# Fitting a nanobody to a polyhydroxyalkanoic acid system protein

Our target was a polyhydroxyalkanoic acid system protein from Pseudobdellovibrionaceae.

Target sequence: MPKFKFDLQAPLDSATAYNKIKTLLSGENDFKKFDPKVSCNFDDPSKKCNIQGSQFKANLAIQPQDSNSSKIAIEVEVPLALSLFKGKIQEAIEKNLKRIL

Starting nanobody, numbered sequentially along the chain: QVQLQESGGGLVQAGGSLRLSCTTSGFTSGISAISWFRQAPGEEREFVGAILLSDDSTDYADSVKGRFTISRDNAKNTFYLQMNSLKTEDTAVYYCAKRELREIGGILRLFDYWGQGTQVTVSS

Predicted structure:
């Protein structure tokens, strides 16, 4: 499966940013309503999230930058048949994460 | 609703060329691509290539890259798969599909619509 990577900057320390992302992915969300096979796995010590859906995978790693800022490294895997949609997928991820960070 | 119809399949000798057509109808909402898939007997459906409707960018499977080209007409309701330098291993039923990525309730959802398929047979 093709992979694409991008980063997002957050004006939050890494622990705060990770907890906000973990809360978003752990709570009631519409992904499970429309893809019941979506699962999220968290590695709290490393501040990593693994998201597995029926047709995609994503990995997030929240890394400190400054004392009050973080970098969220994002890697997404999609089938080749969906590779042309990567720009829209990235845009949607960035939009939704910026809302909570 | 979205409807797709393939045409242009047939029998062709190896090394030859064939052009398939896919006529689409129905709405376009969100971001859409027209994709071609193929399925040989006893095999899984295989991605061949796609064209993104927003900017005509294309992508192809390695097995057909350089031999197959996807294009569309000026009315943007007919899509073509130009198949050149055909090989016997290209023998399959070819399907066009419309893949739509829509944002509903703040979530991206993927919708697939499939045609009925057209047979391509490449003889040696």
């Amino acid at each position: 499966m093709p992979k694409f990577k991008f980063d997002l900057q957050a004006p939050l320390d890494s622990a705060t940013a990770y907890n906000k992302i973990k809360t978003l992915l752990s709570g009631e969300n519409d992904f499970k309503k429309f893809d019941p096979k979506v699962s999220c796995n968290f590695d709290d010590p490393s501040k990593k999230c693994n998201i597995q859906g029926s047709q995609f995978k994503a990995n997030l790693a929240i890394q400190p930058q400054d004392s009050n800022s973080s970098k969220i490294a994002i890697e997404v895997e999609v089938p080749l048949a969906l590779s042309l949609f990567k720009g829209k997928i990235q845009e949607a991820i960035e939009k939704n994460l910026k809302r909570i960070l | 609703q979205v409807q797709l119809q393939e045409s242009g399949g047939g029998l062709v000798q190896a090394g030859g060329s064939l052009r398939l057509s896919c006529t689409t109808s129905g709405f376009t909402s969100g971001i859409s691509a027209i994709s071609w898939f193929r399925q040989a007997p006893g095999e899984e459906r295989e991605f061949v290539g796609a064209i993104l409707l927003s900017d005509d960018s294309t992508d192809y499977a390695d097995s057909v890259k350089g031999r197959f080209t996807i294009s569309r007409d000026n009315a943007k309701n007919t899509f073509y798969l130009q198949m050149n330098s055909l090989k016997t291993e290209d023998t399959a039923v070819y399907y066009c599909a419309k893949r739509e990525l829509r944002e509903i309730g703040g979530i991206l959802r993927l919708f697939d619509y499939w045609g009925q398929g057209t047979q391509v047979t490449v003889s040696s």

Every structure and verdict here came from computation, with nothing measured in an assay.

## CDR3 and CDR2 against the target's helices

We began with L108->M, a candidate predicted to be a worse binder than the starting design, our first reference. In the binder's CDR3, L108 had rested against I89 and A92 of the target. Methionine is also hydrophobic, but longer and more flexible, so it may have filled that spot less neatly than a branched leucine. The mutant could not be placed reliably on the target, which left its own contacts unknown.

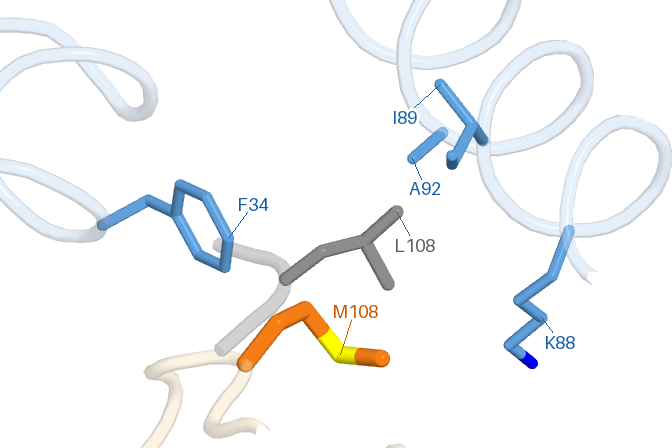
L108->M beside target F34, K88, I89 and A92, with the old side chain in gray, the new one in orange and the target's residues in blue. Each close-up shows one of several predicted models, with close polar atoms joined by dashes; the discussion ignores those that don't recur across predictions.

It seemed from the prediction that L52->V, placed in the reference, was unfavorable to binding. This CDR2 leucine had lain against target L84 and F85, two neighboring hydrophobic side chains. Valine is a carbon shorter and perhaps could not reach them as well, although no trustworthy pose emerged to show it.

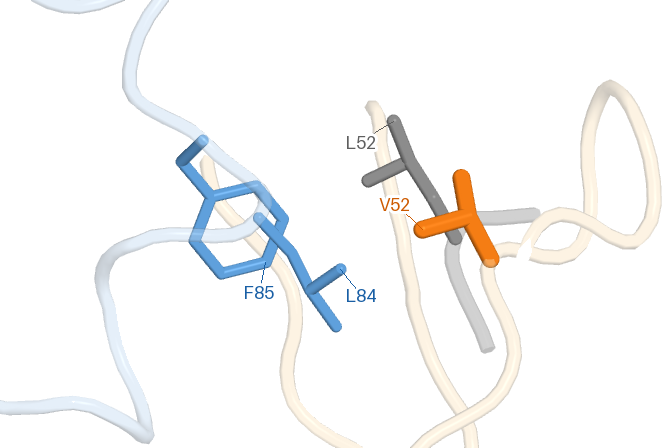
L52->V next to target L84 and F85.

Per the model, L108->N + R109->K probably lowered affinity for the target. Binder L108 had touched target I89 and A92, while R109 had leaned on target F34. Asparagine put a polar amide in place of a hydrophobic contact, and lysine kept the charge but gave up arginine's flat guanidinium group. Either mutation could have been responsible, and the new binding geometry was uncertain.

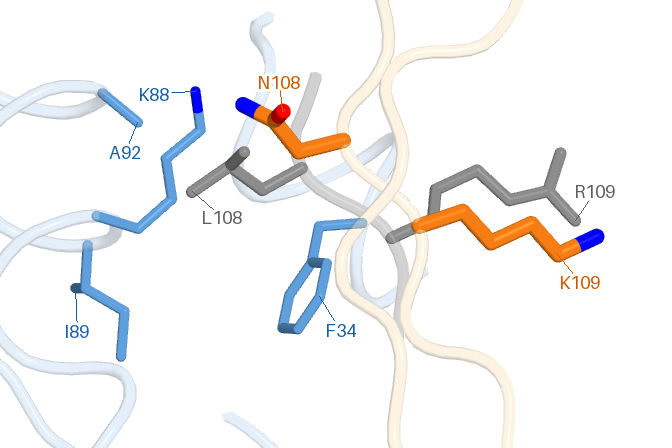
L108->N + R109->K with target F34, K88, I89 and A92.

The thing to know about S57->F + G105->E was that it weakened the predicted interaction. Binder S57, in CDR2, had only grazed target L84, and G105, in CDR3, had no consistent partner. The pair added bulk at one site and traded glycine's flexibility for a negative charge at the other. With so little contact beforehand and no dependable pose afterward, the contacts did not explain the loss.

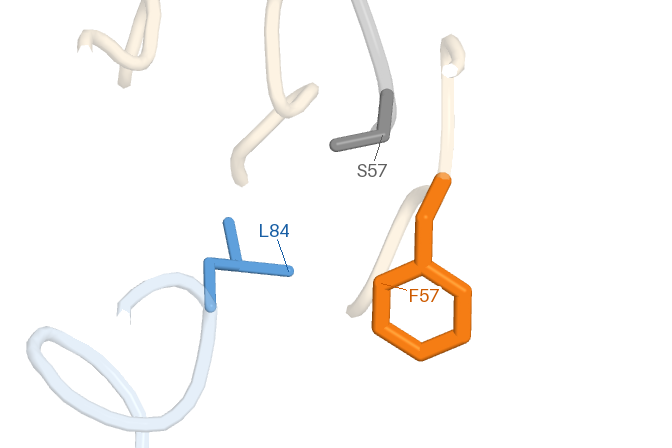
The S57->F mutation of this pair, near target L84.

With S57->F swapped in alone, the nanobody again ended up a weaker binder in the prediction. So the phenylalanine was enough to do harm without the glutamate. An aromatic ring near target L84 might sound like useful extra packing, but there may have been no room for it. This candidate, too, lacked a convincing pose.

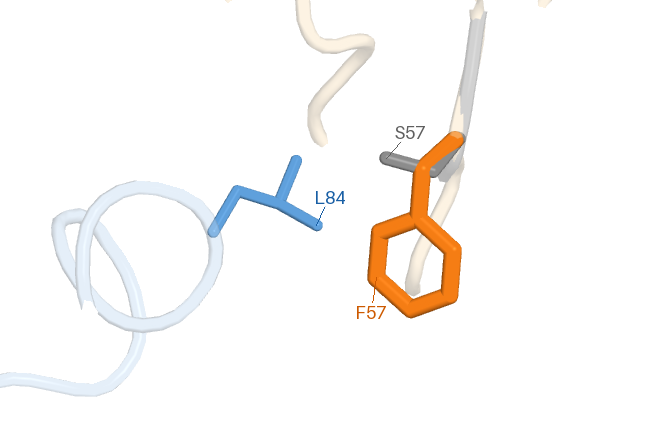
S57->F near target L84, with the variant laid onto the earlier design's pose.

Predicted binding under D59->W was impaired. The CDR2 aspartate had made a hydrogen bond to target S83 and sat against L84. Tryptophan has no equivalent acceptor and is far larger, so crowding was a plausible cause, though its placement remained unresolved. Our reference was still the starting design.

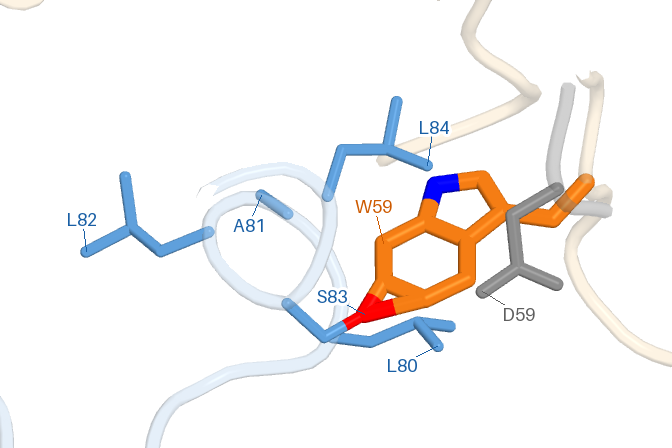
D59->W alongside target L80, A81, L82, S83 and L84.

## CDR3 near target N96 and R99

Next came G106->R, and the computed verdict was a better binder. The glycine had only brushed target N96. With arginine there, the binder's backbone formed a hydrogen bond to N96, and the residue lay against target R99. Elsewhere in the loop, binder E103 gained a salt bridge with target K88.

Two positive charges had come close together, but arginines can stack, and the added contacts apparently outweighed any repulsion. We carried G106->R forward in the new reference.

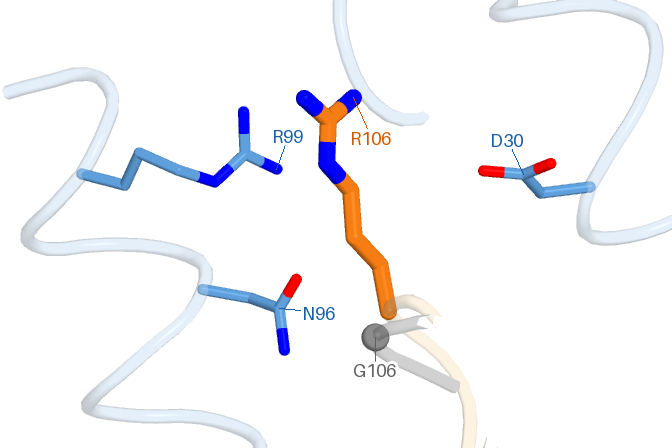
G106->R among target D30, N96 and R99.

## Around target A81, L84 and F85

It seemed that L52->V, placed in this updated reference, was strongly unfavorable to predicted binding. Once more, the leucine that had covered target L84 and F85 was shortened, and once more no reliable complex resulted. The gain in CDR3 had evidently not made this CDR2 contact dispensable.

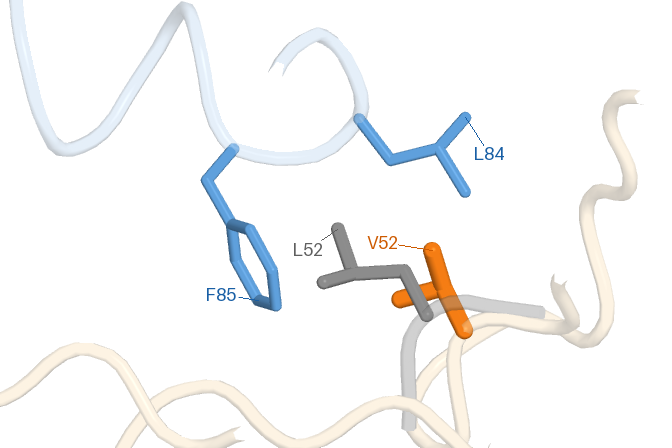
L52->V at target L84 and F85.

Per the model, I51->D probably lowered affinity by a wide margin. Binder I51 had made only glancing contact with target L84, too little to account for that, and the mutant's pose was uncertain. In nanobodies this position usually points into the core, so a charge here may have unsettled the support for CDR2, including its neighbor L52.

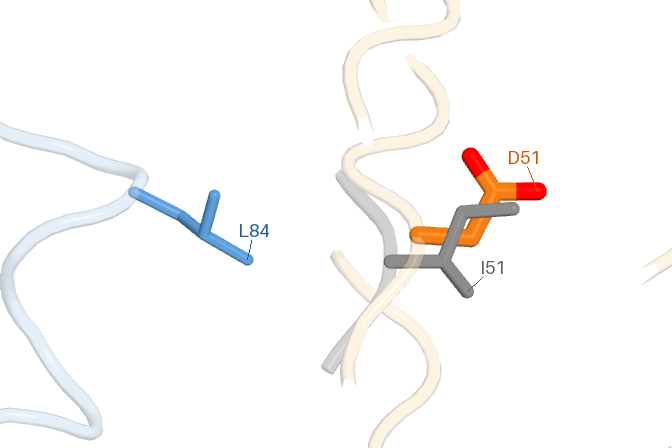
I51->D close to target L84.

The thing to know about A33->Q was that it strengthened the modelled interaction. This CDR1 alanine had touched target F85. Glutamine kept that contact and added a hydrogen bond to the backbone of target A81. Even a hydrophobic patch has polar backbone groups, and a slender side chain tipped with an amide seemed well suited to reaching one. A33->Q joined G106->R in the reference.

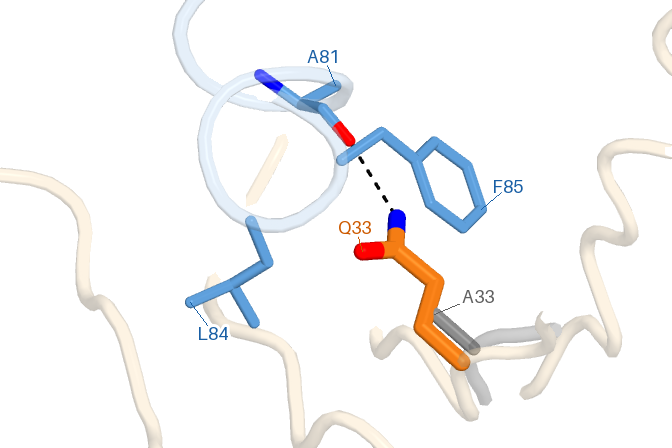
A33->Q with target A81, L84 and F85.

With L52->I + L108->F swapped in, the nanobody was expected to be a much weaker binder. In the reference, binder L52 met target L84 and F85, and binder L108 met target K88, I89 and A92. Both replacements were hydrophobic, but isoleucine moved the branch toward the backbone and phenylalanine brought a broad, rigid ring. That suggested shape mattered, though without a credible pose or either mutation alone, we could not assign the blame.

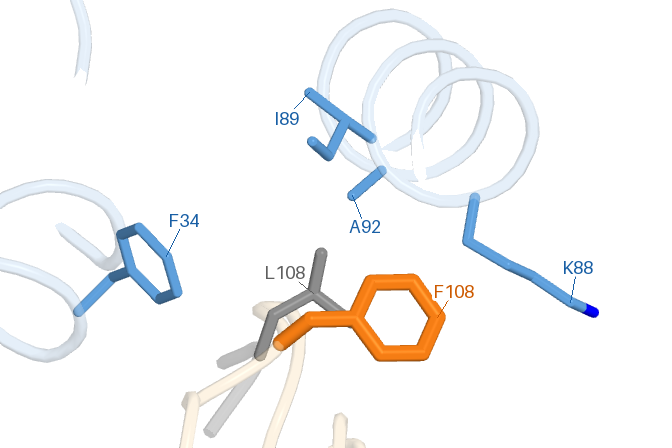
The L108->F mutation of this pair, with target F34, K88, I89 and A92.

Predicted binding under D59->T was improved. The binder gave up its hydrogen bond to target S83, kept its contact with L84 and picked up L80. Threonine is small, uncharged and carries a methyl group, so it probably cost less to bury beside those leucines than aspartate did.

This also cast light on the earlier tryptophan: since the hydrogen bond could be spared, bulk was the likelier trouble there. D59->T went into the reference.

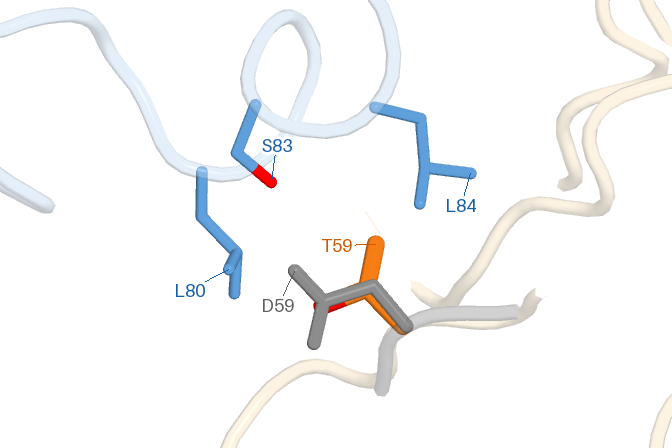
D59->T beside target L80, S83 and L84.

For T58->L + R99->L, the computed verdict was a better binder. Binder position 58 only skimmed target L84, before and after. The binder's own R99, in CDR3, had loosely approached target A81, L82 and F85, whereas leucine there settled against F85. Binder framework residue F37 also gained a contact with target A81, while binder T59 lost the one with L80.

Replacing a charge with a hydrocarbon beside this nonpolar patch was an appealing explanation, but neither mutation was tested alone. Both were carried forward.

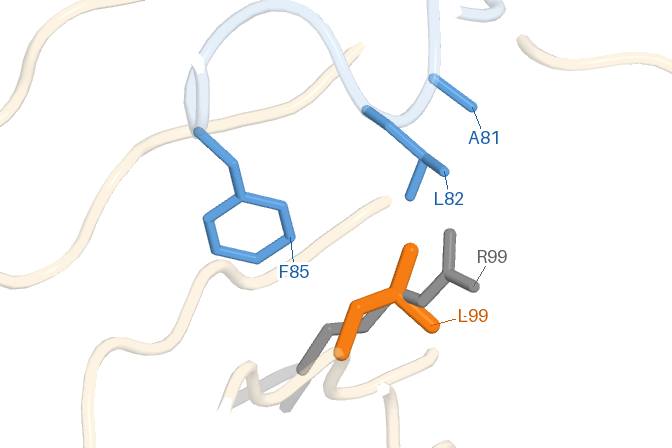
The binder's R99->L mutation from this pair, with target A81, L82 and F85.

It seemed that Q33->Y, placed in that reference, was highly unfavorable to modelled binding. The tyrosine itself looked well engaged: it lost the hydrogen bond to the backbone of target A81, but made one to the backbone of L84 and pressed against L84 and F85. Meanwhile, binder L52 lost its hold on both of those residues. The ring may have gained its contacts by displacing a more valuable partner, so we kept glutamine.

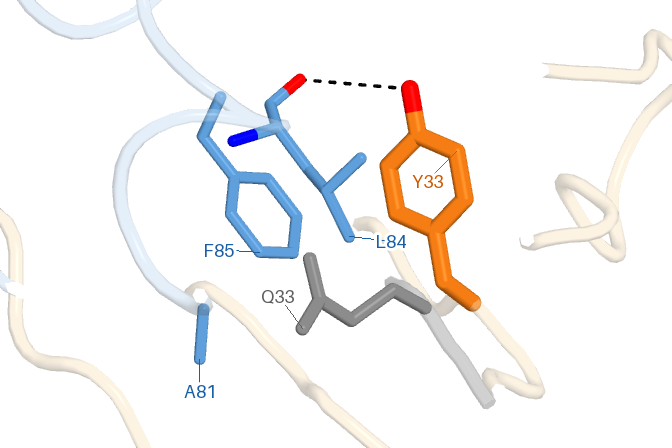
Q33->Y among target A81, L84 and F85.

Per the model, L52->H probably lowered affinity for the target. Histidine still touched target L84 and F85, so the list of partners alone did not explain the drop. Its flatter, more polar side chain was presumably a poorer match for them than leucine.

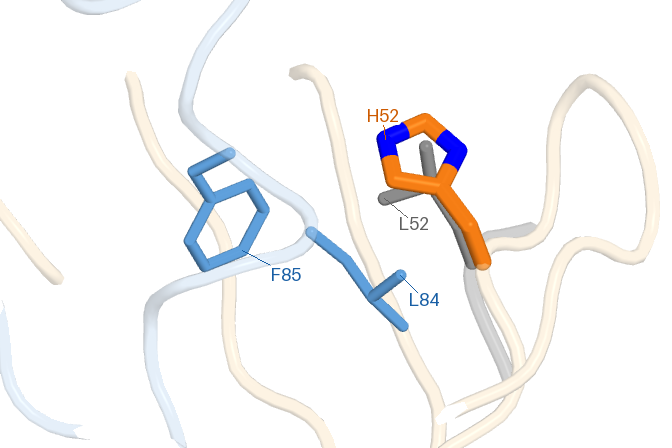
L52->H against target L84 and F85.

## The polar and hydrophobic ends of the site

The thing to know about R106->H was that it left the predicted interaction about the same. Histidine preserved the backbone hydrogen bond to target N96 and the packing against target R99, and it replaced the close approach of like charges with a hydrogen bond to R99. That tidier chemistry brought no clear gain, which suggested that the shared contacts mattered more than charge. The reference kept its arginine.

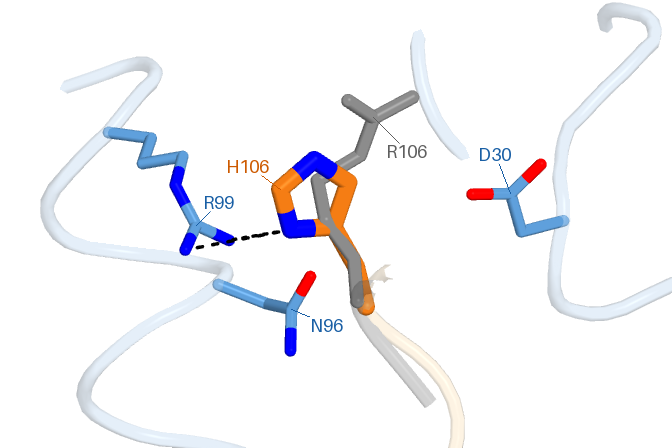
R106->H with target D30, N96 and R99.

With L52->F swapped in, the nanobody ended up a weaker binder by prediction. Phenylalanine reached target L84 and F85 just as leucine had, so no lost partner accounted for the result. Since it is thoroughly hydrophobic, polarity could not be the whole story at this position. Taken with valine and histidine, it pointed to a preference for leucine's particular size and shape.

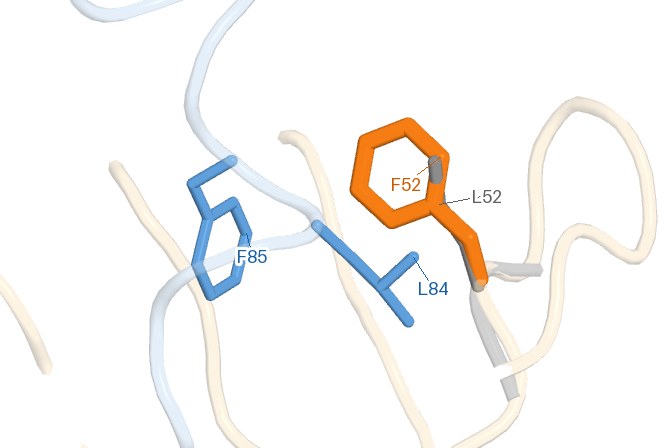
L52->F beside target L84 and F85.

## The whole interface

The best design overall combined A33->Q + T58->L + D59->T + R99->L + G106->R. It was predicted to bind far better than the starting nanobody, and its interface was modelled with confidence.

Final sequence: QVQLQESGGGLVQAGGSLRLSCTTSGFTSGISQISWFRQAPGEEREFVGAILLSDDSLTYADSVKGRFTISRDNAKNTFYLQMNSLKTEDTAVYYCAKLELREIGRILRLFDYWGQGTQVTVSS

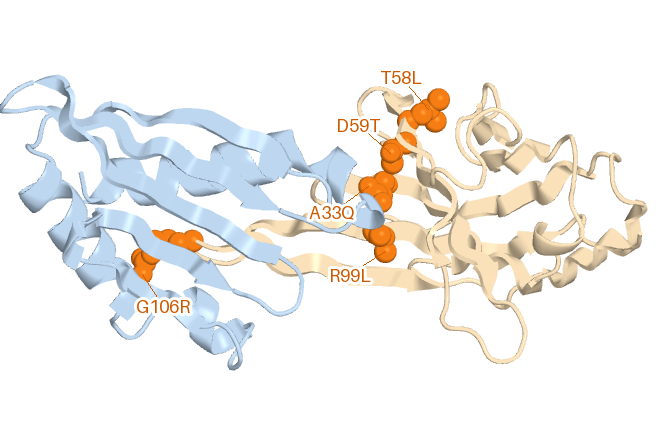
The whole final complex, with the target in pale blue, the binder in pale orange and the side chains that differ from the start as orange spheres.

So what did this target want? The predictions favored a closely fitted, mostly nonpolar surface around its helical residues L80 to F85. Binder I31, Q33, L52, L99 and L101 gathered around target F85, while L52 and T59 covered L84. Framework F37 and F47 met target A81, F47 also reached L80, and binder L110 met L82. Here the preferred side chains were leucine at 52, a slim hydrogen-bonding glutamine at 33 and a small, neutral threonine at 59. Leucines at 58 and 99 were favored as a pair.

Along the rest of CDR3, the predictions favored keeping leucine at 108 against target K88, I89 and A92. Position 106 did about equally well with arginine or histidine, each lying against target R99 with a backbone hydrogen bond to N96. Binder I107 and R109 met target F34, and E103 formed salt bridges with target K88 and K95, although none of those three was tested on its own.

The predictions argued against bulky aromatics at binder positions 33, 52, 57 and 59, a shorter or more polar residue at 52, aspartate at 51 and methionine at 108. On the whole, they favored mutations that added a contact while leaving the packing around target L84 and F85 intact.